# An antibody interface on 5-aminolevulic acid synthase

The target was a Rhodobacterales protein annotated as 5-aminolevulic acid synthase, or possibly one domain of it. The site spanned a helical surface, neighbouring strands and their loops.

Target sequence: MGRKTMRTAGILAAVLWAGIAQAQDVPVETGVNGGSAVSLYLHPFLTPEEVSTLRVVASNEQALSLFVSSRSGHAALAVSPEDGFVRSGAPVPSAVALGDLPDAAAARMAALAECDKLRKGAAPCVVVLEVAPSS

Starting antibody Fv: VH: EVQLVQSGAEVKKPGASVKVSCKASGYNFRSHFIHWVRQAPGQGLEWIGYINPQNGNTTYRRKFQGRVTMTADTSTSTVYMELSSLRSEDTAVYYCARDDIFSFAFFYWGQGTLVTVSS VL: DVQVTQSPSSLSASVGDRVTITCRSSQSIDDSDPYNSLSWYLHKPGKAPQLLIYEASKRASGVPDRFSGSGSGTDFTLTISSLQPEDFATYYCQQSDIDLLTFGQGTKVEIK

Backbone model:
């Protein structure tokens, strides 16, 4: 098994009405994978299989290398809440990973734009995985 | 609808080079790798390598290292595979195939390009 | 290099038969890693290969449920529960790793 453990970084206990932040925030698992910092955003619409698949990408060095070919690059994976990405035994066109970008904003923006172009569902795409250099 | 459309059949002499194209449509060209697989007459399938169109990075099977070059043109959504120093045993049908970003399973294939190497 | 060996190399069977094809990899495959996994393909003359099974046991969309995959580690099986006339083809298993993908030599299935 080549999977690396990611740590949950959920922020649930803030004294000043953390519930509002919880409703607007999603749980985040963070970790380091092969010299990259990985953030996994656990949106409620994700199925158990989808979460499991994202955890493999986040923790398996070989899988992540397909998203970023150098440790200095940024990447993002965007999905449609309604289309998902592993729900049909076939690739889902709107599930888009783009990597080797100069910064996190560029990666997020590019992945979201392409996902929104291809989604069939009405709800806007969201980022579920981000990759950045760890150093 | 995802489609991979390849260039037409080629006839080459030993020692020449061939360049086969694979034009992709129906998805974001930069978001998936393109692999090349060939089948010589009477033989099984043989993986050649892949290219990442996002950055042009390639991986080649060792027996083809030094003879194969893959490139991608994002403006035309086209991948090219060039095989040099052709030999008769390079006679084969060459396929491009697209993986999924969550596995190296090939859900989509080009129609194949016959390359014949004969004197 | 990784060796991937299929058995048998060919077989003849009748419509309705249960057919089993085995695949052995010289390198162990981790079923929990979709990038280090085993797939099965069907290939007919004059057509592109068709994916049947990926990640050892997952059936690709549109593939009939008579096709199933099983196995782990180094030993894998493709089963066709009731052979149909359209199942005449050559079947390939394929081991994947990020830097090396290897097809088995193929199993030709002939329908009587």
């Amino acid at each position: 098994m080549g999977r690396k453990t990611m740590r949950t970084a959920g922020i649930l206990a803030a004294v000043l009405w953390a519930g509002i932040a919880q409703a607007q925030d999603v749980p985040v698992e963070t970790g380091v994978n092969g010299g990259s910092a990985v953030s996994l955003y656990l949106h409620p619409f994700l199925t158990p299989e989808e979460v499991s698949t994202l955890r493999v990408v986040a923790s398996n060095e070989q899988a992540l290398s397909l998203f970023v070919s150098s440790r200095s690059g940024h990447a993002a994976l965007a999905v449609s809440p309604e289309d998902g990405f592993v729900r049909s035994g076939a690739p889902v066109p709107s599930a888009v990973a783009l990597g080797d970008l100069p910064d996190a904003a560029a990666a997020r923006m590019a992945a979201l734009a392409e996902c929104d172009k291809l989604r069939k569902g009405a709800a806007p795409c969201v980022v579920v995985l981000e990759v950045a250099p760890s150093s | 609808e995802v489609q991979l459309v390849q260039s037409g059949a080629e006839v080459k002499k030993p020692g020449a080079s061939v360049k086969v194209s694979c034009k992709a449509s129906g998805y974001n060209f930069r978001s998936h790798f393109i692999h090349w697989v060939r089948q010589a007459p009477g033989q099984g399938l043989e993986w050649i390598g892949y290219i990442n169109p996002q950055n042009g990075n390639t991986t080649y099977r060792r027996k083809f290292q030094g003879r194969v070059t893959m490139t991608a043109d994002t403006s035309t959504s086209t991948v090219y595979m060039e095989l040099s120093s052709l030999r008769s045993e390079d006679t084969a049908v060459y396929y491009c195939a697209r993986d999924d970003i969550f596995s190296f399973a090939f859900f989509y294939w080009g129609q194949g390009t016959l390359v014949t190497v004969s004197s | 290099d990784v060796q991937v060996t299929q058995s048998p190399s060919s077989l003849s069977a009748s419509v309705g038969d249960r057919v089993t094809i085995t695949c052995r990899s010289s390198q162990s495959i981790d079923d929990s890693d979709p990038y280090n996994s085993l797939s099965w393909y069907l290939h007919k003359p004059g057509k592109a290969p068709q994916l049947l099974i990926y990640e050892a046991s997952k059936r690709a969309s549109g593939v009939p449920d008579r096709f199933s995959g099983s196995g782990s580690g180094t030993d894998f099986t493709l089963t066709i529960s009731s052979l149909q006339p359209e199942d005449f083809a050559t079947y390939y298993c394929q081991q994947s790793d990020i830097d090396l993908l290897t097809f088995g030599q193929g199993t030709k299935v002939e329908i009587k």

None of these antibodies was made or assayed; all structures and binding effects were computed. Numbering runs sequentially along each chain, not by an antibody scheme. Each mutant was built on the best design so far, and swaps were carried forward only where stated.

## The heavy-chain loops and the target's Pro91 loop

The first mutant carried heavy-chain Y108F in CDR-H3, where tyrosine had rested against target Pro91. The mutant and the starting design were predicted to bind about equally, so tyrosine stayed. Phenylalanine kept the proline contact, suggesting that the hydroxyl contributed little.

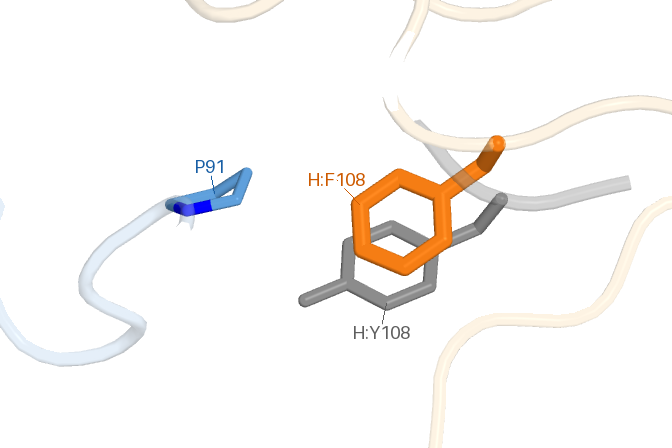
Heavy-chain Y108F beside target Pro91, with the old side chain gray, the new one orange and target residues blue. These views use one predicted model apiece and draw its polar contacts as dashes; some don't hold up in repeat predictions, and the text doesn't count them.

Heavy-chain N57R and D100S came together. Asn57, in CDR-H2, had grazed target Ser69, while Asp100, in CDR-H3, lay against target Pro91. With these swaps, predicted binding appeared enhanced, and both were kept. Their own contacts were unchanged, but others formed, including a hydrogen bond from heavy-chain Ser31 to the target's Ala97 backbone. Removing a charge beside nonpolar proline may have helped, though neither swap was made alone.

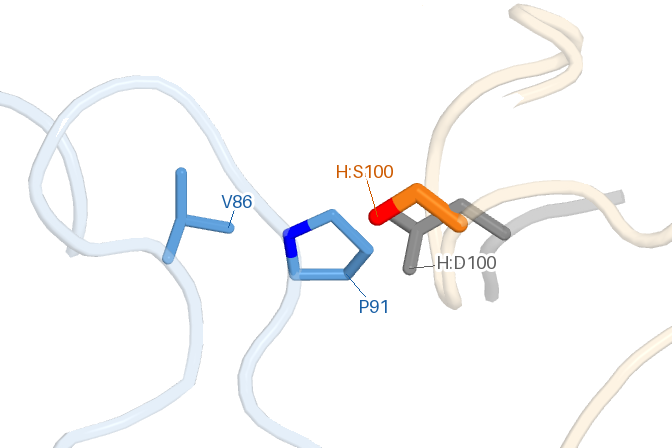
Heavy-chain D100S near target Val86 and Pro91.

Heavy-chain R57G removed the arginine side chain that skimmed target Ser69. Compared with the best design so far, this mutant showed a large loss of predicted affinity. Glycine made no lasting contact. Losing so faint a touch hardly explained the drop; glycine's flexibility may have loosened CDR-H2.

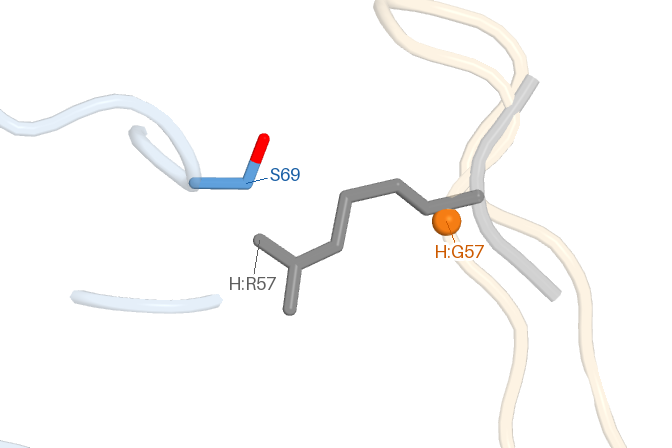
Heavy-chain R57G near target Ser69.

Heavy-chain F33W enlarged a CDR-H1 ring that sat on target Leu66. As a result, much of the modelled affinity was lost. Tryptophan still reached Leu66, but heavy-chain Ser31 lost its packing against target Ala97, and heavy-chain Gln54 lost its hydrogen bond there. The broader, rigid ring perhaps nudged these neighbours away.

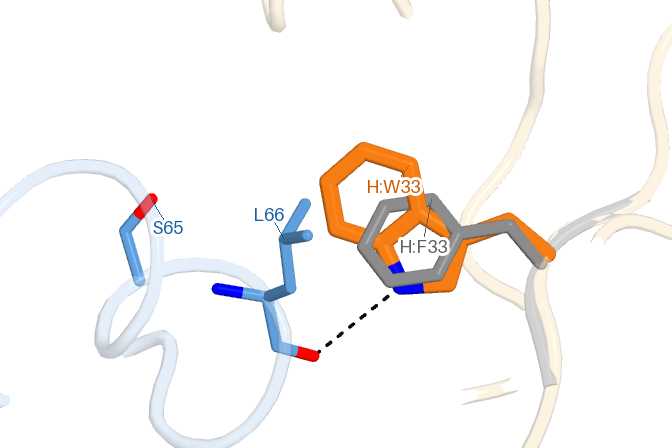
Heavy-chain F33W beside target Ser65 and Leu66.

Heavy-chain I101A shortened a CDR-H3 side chain that covered target Ala95 and Ala97. With the best design so far as the baseline, it sharply lowered predicted affinity. No reliable binding arrangement emerged. The target's alanines offer only methyl groups, so the antibody probably had to supply the bulk for close packing.

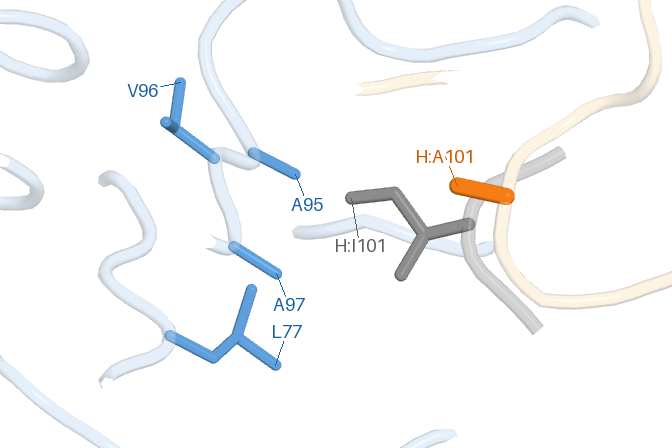
Heavy-chain I101A among target Leu77, Ala95, Val96 and Ala97.

Heavy-chain F107R was paired with the light-chain framework swap Y54S. The phenylalanine had touched target Ala90 and Pro91, and the tyrosine target Gly89. Relative to the best design so far, the mutant was expected to bind far worse, and its position on the target became uncertain. Flat rings plausibly suited this uncharged stretch better than polar side chains, but either swap could have been responsible.

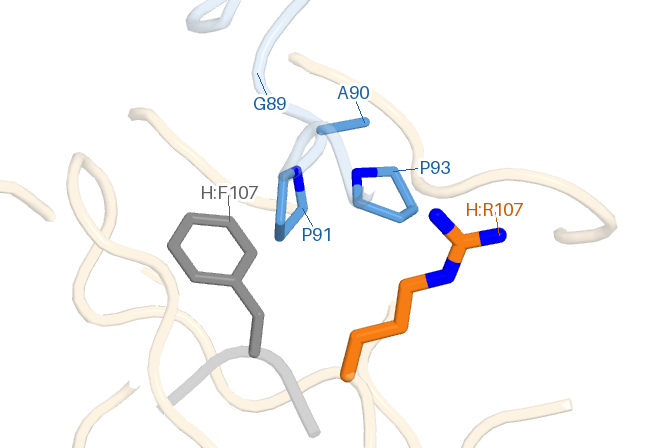
Heavy-chain F107R near target Gly89, Ala90, Pro91 and Pro93.

## The strand around the target's Ala97

Heavy-chain S31F replaced the CDR-H1 serine that nestled against target Ala97 and hydrogen-bonded to its backbone. Set against the best design so far, the mutant was predicted to bind more weakly. The antibody docked differently, with the ring touching target Phe67, Pro91 and Ala97. That packing apparently could not make up for losing a small hydrogen-bonding side chain.

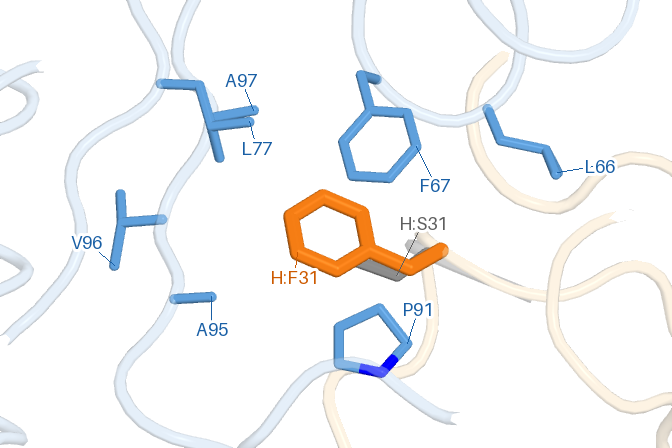
Heavy-chain S31F near target Phe67, Pro91 and Ala97, with the previous antibody overlaid on the mutant's pose.

Heavy-chain Q54H accompanied light-chain I98L. The CDR-H2 glutamine had touched target Leu98 and hydrogen-bonded to the backbone of target Ala97 and Gly99; the CDR-L3 isoleucine had met target Gln62 and Leu66. With both swaps present, computed binding appeared greatly diminished, and no dependable pose was found. Histidine may have lacked glutamine's bonding geometry, although leucine's different branching could also have mattered.

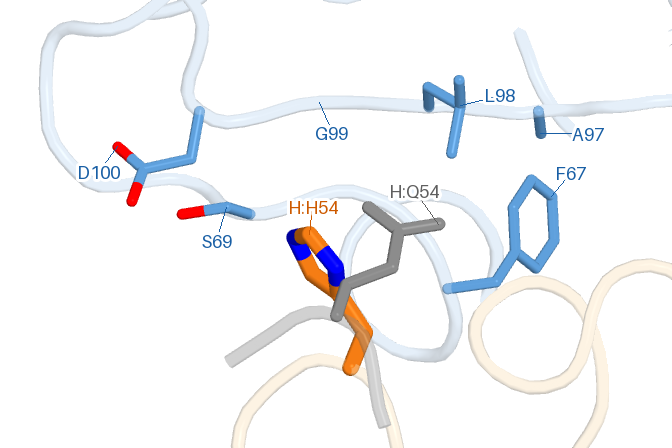
Heavy-chain Q54H beside target Ala97, Leu98 and Gly99.

Heavy-chain Q54I changed the same glutamine, alongside light-chain Y35L in CDR-L1, where tyrosine had covered target Ala63 and Leu66. In comparison with the best design so far, the mutant showed a steep loss of predicted affinity. It could not be placed reliably. Isoleucine's side chain cannot form hydrogen bonds, so both glutamine replacements were consistent with a need for the amide, though neither isolated it.

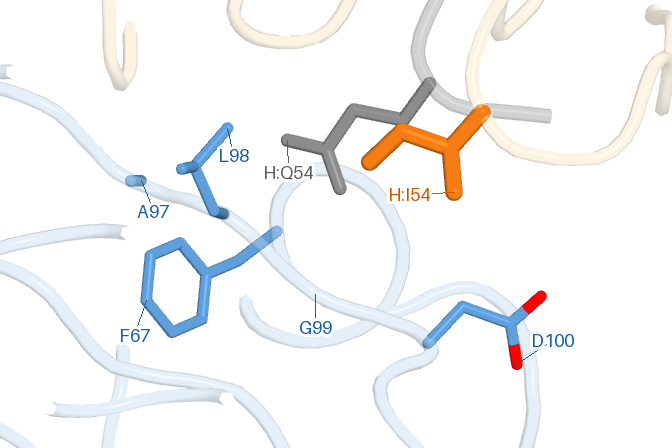
Heavy-chain Q54I near target Phe67, Ala97, Leu98 and Gly99.

Heavy-chain S31E put a carboxylate where serine had bonded to the target's Ala97 backbone. The swap cost a great deal of predicted affinity and left the docking unresolved. Glutamate is longer and, when charged, cannot donate a side-chain hydrogen bond. Together with S31F, this suggested a snug position suited to a small hydroxyl-bearing residue.

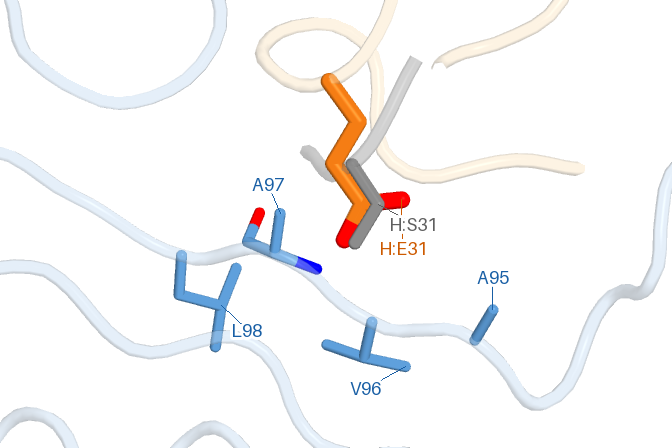
Heavy-chain S31E along target Ala95 to Leu98.

## The helical face and the light-chain contacts

Heavy-chain S100D restored aspartate beside target Pro91, while heavy-chain F102R replaced a CDR-H3 ring surrounded by target Thr53, Val57, Phe67, Leu77 and Phe85. The pair lowered computed affinity far below that of the best design so far, with no trustworthy pose. Burying arginine in that largely hydrophobic pocket was probably costly, and the aspartate may have added to the penalty.

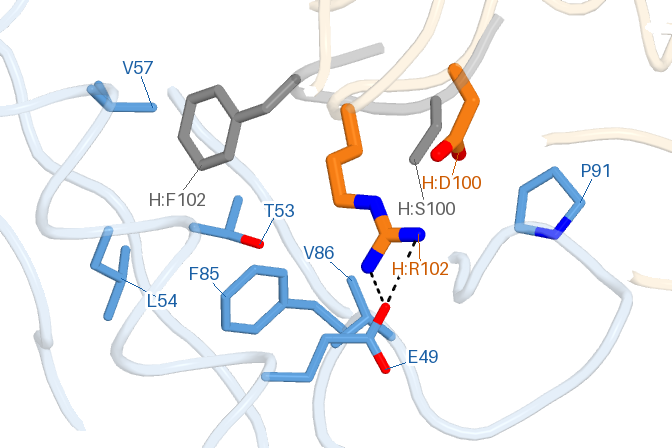
Heavy-chain F102R and S100D with target Thr53, Val57, Phe85 and Pro91.

Heavy-chain F104I and light-chain Y54V exchanged rings lying on target Leu66 and Gly89, respectively, for branched side chains. Relative to the best design so far, this mutant was predicted to bind worse. The antibody shifted, and both new residues only brushed their partners. Shorter reach was a likely reason, at either position or both.

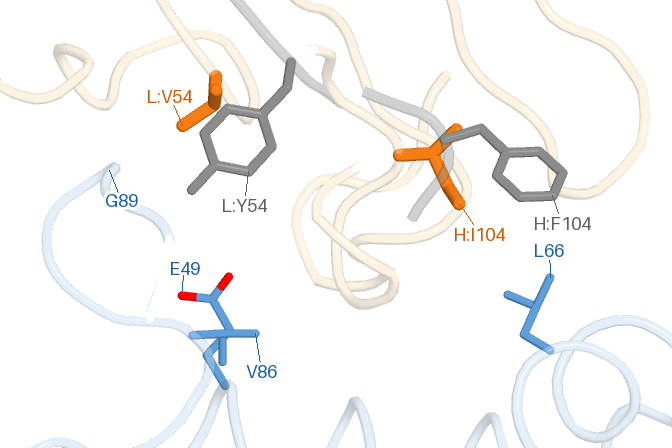
Light-chain Y54V and heavy-chain F104I with target Glu49, Leu66, Val86 and Gly89.

Light-chain S61G altered a CDR-L2 residue whose backbone hydrogen-bonded to that of target Gly89. Against the best design so far, the mutant was predicted to bind more tightly, and the swap was kept. The same bond remained, so contacts did not explain the gain. Glycine may have let the loop hold that geometry with less strain.

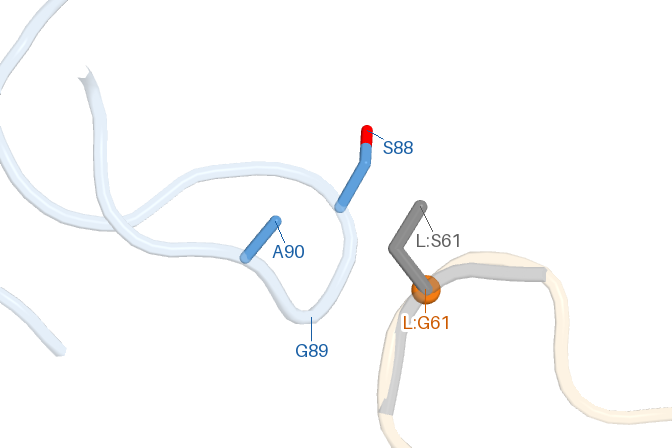
Light-chain S61G beside target Ser88, Gly89 and Ala90.

Light-chain Y35G removed the ring lying across target Ala63 and Leu66. With glycine there, modelled binding appeared greatly diminished. The position no longer held any steady contact. Because this swap came alone, it pointed to the tyrosine itself, probably as a cover for the nonpolar helix surface.

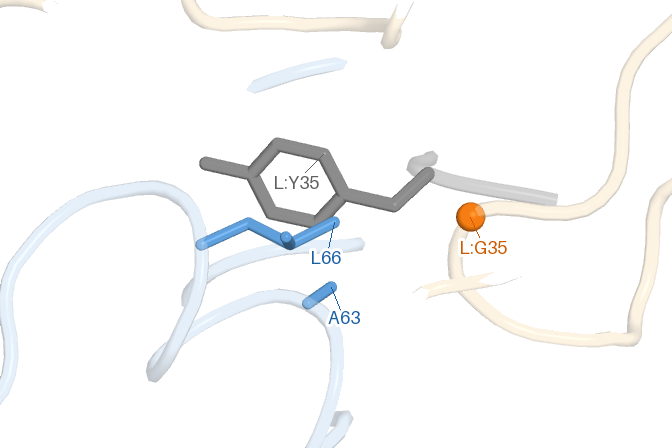
Light-chain Y35G beside target Ala63 and Leu66.

Heavy-chain F33R and F102P replaced the ring on target Leu66 and the pocket ring, which then touched target Thr53, Val57, Phe67, Leu77 and Leu129. Compared with the best design so far, the mutant showed a loss of predicted affinity. In a shifted pose, arginine still met Leu66, while proline reached only target Thr53 and Val86. An underfilled pocket was a plausible cause, though the two effects could not be separated.

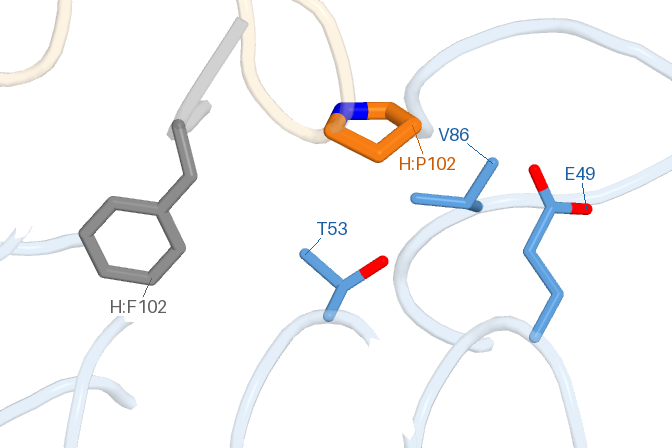
Heavy-chain F102P near target Glu49, Thr53 and Val86, with the previous antibody overlaid on the mutant's pose.

## The heavy-chain rim and centre

Heavy-chain N28S came with heavy-chain Y108M. The CDR-H1 asparagine had touched target Val96 and hydrogen-bonded to target Glu114; the tyrosine had rested on target Pro91. Predicted affinity was gained as a result, and both swaps were kept. Serine preserved asparagine's contacts, while methionine had no stable partner. Elsewhere, heavy-chain Tyr27 met target Pro93, heavy-chain Arg30 formed a salt bridge with target Glu114, and heavy-chain Arg57 hydrogen-bonded to target Ser69. Together, the swaps may have let these residues settle closer.

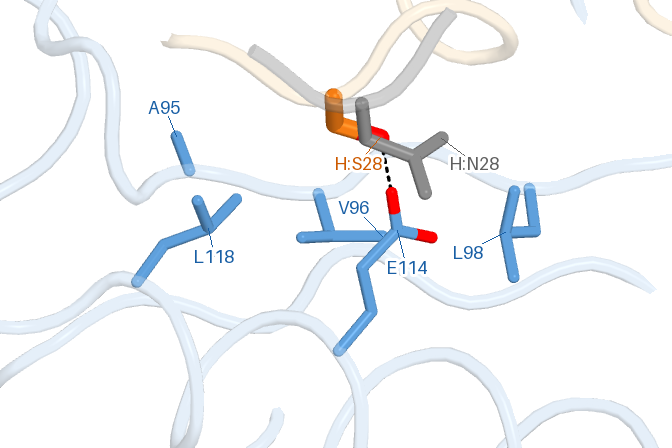
Heavy-chain N28S near target Val96, Leu98, Glu114 and Leu118.

Heavy-chain N55H and I101Y changed a CDR-H2 asparagine that grazed target Ser69 and Asp100, and the isoleucine over target Ala95 and Ala97. Taking the best design so far as the baseline, they greatly lowered predicted affinity. Tyrosine additionally reached target Phe67, Leu77 and Phe85, but heavy-chain Phe102 traded target Val57, Phe67 and Leu129 for Val86 and Pro91. The new ring may have crowded its neighbour out of position, although histidine's share was unknown.

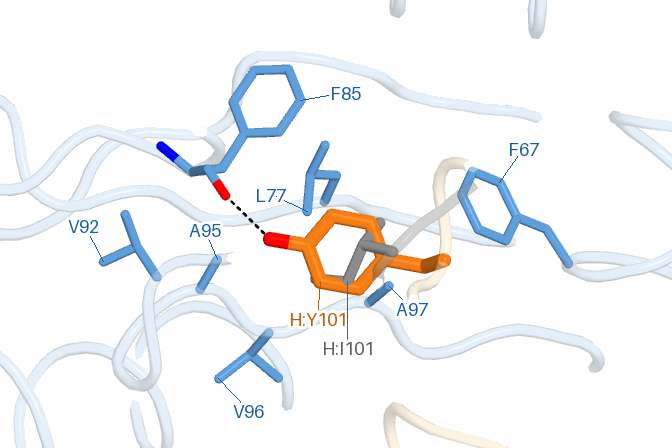
Heavy-chain I101Y among target Phe67, Leu77, Phe85, Ala95 and Ala97.

## The whole interface

The best design overall carried heavy-chain N28S, N57R, D100S and Y108M with light-chain S61G, and was predicted to bind far better than the start.

Final antibody Fv: VH: EVQLVQSGAEVKKPGASVKVSCKASGYSFRSHFIHWVRQAPGQGLEWIGYINPQNGRTTYRRKFQGRVTMTADTSTSTVYMELSSLRSEDTAVYYCARDSIFSFAFFMWGQGTLVTVSS VL: DVQVTQSPSSLSASVGDRVTITCRSSQSIDDSDPYNSLSWYLHKPGKAPQLLIYEASKRAGGVPDRFSGSGSGTDFTLTISSLQPEDFATYYCQQSDIDLLTFGQGTKVEIK

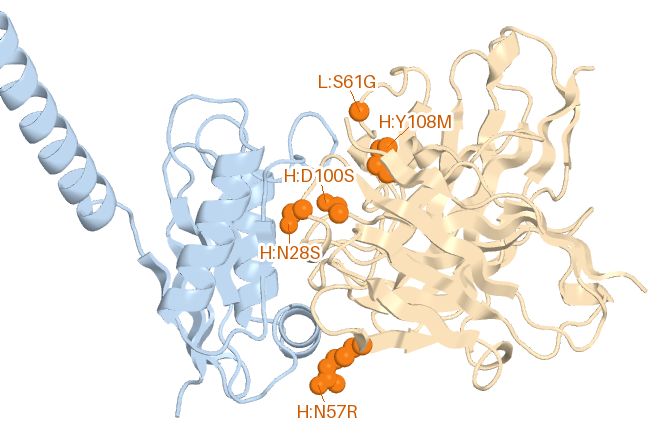
The final complex, with the target pale blue, the antibody pale orange and side chains that differ from the start as orange spheres.

The predictions favored a closely fitted hydrophobic centre: heavy-chain Phe102 in the pocket by target Val57 and Phe67, and medium-sized heavy-chain Ile101 over the target's alanines. They also favored rings on target Leu66, from heavy-chain Phe33 and Phe104 and light-chain Tyr35, and along target Gly89 to Pro91, from heavy-chain Phe107 and light-chain Tyr54. The exposed backbone at target Ala97 and Gly99 suited hydrogen-bonding partners, heavy-chain Ser31 and Gln54. Among these, single swaps supported Ser31, Phe33, Ile101 and Tyr35; the rest relied on contacts and paired swaps.

Around that centre, the predictions favored serines at heavy-chain 28 and 100, alongside their partner swaps, and glycine at light-chain 61. They argued against charge in the pocket, stripping the contact rings, enlarging heavy-chain Ser31 or Phe33, shrinking heavy-chain Ile101, and glycine at heavy-chain 57. Extra contacts from a larger side chain did not bring better predicted binding when existing packing or hydrogen bonds were lost.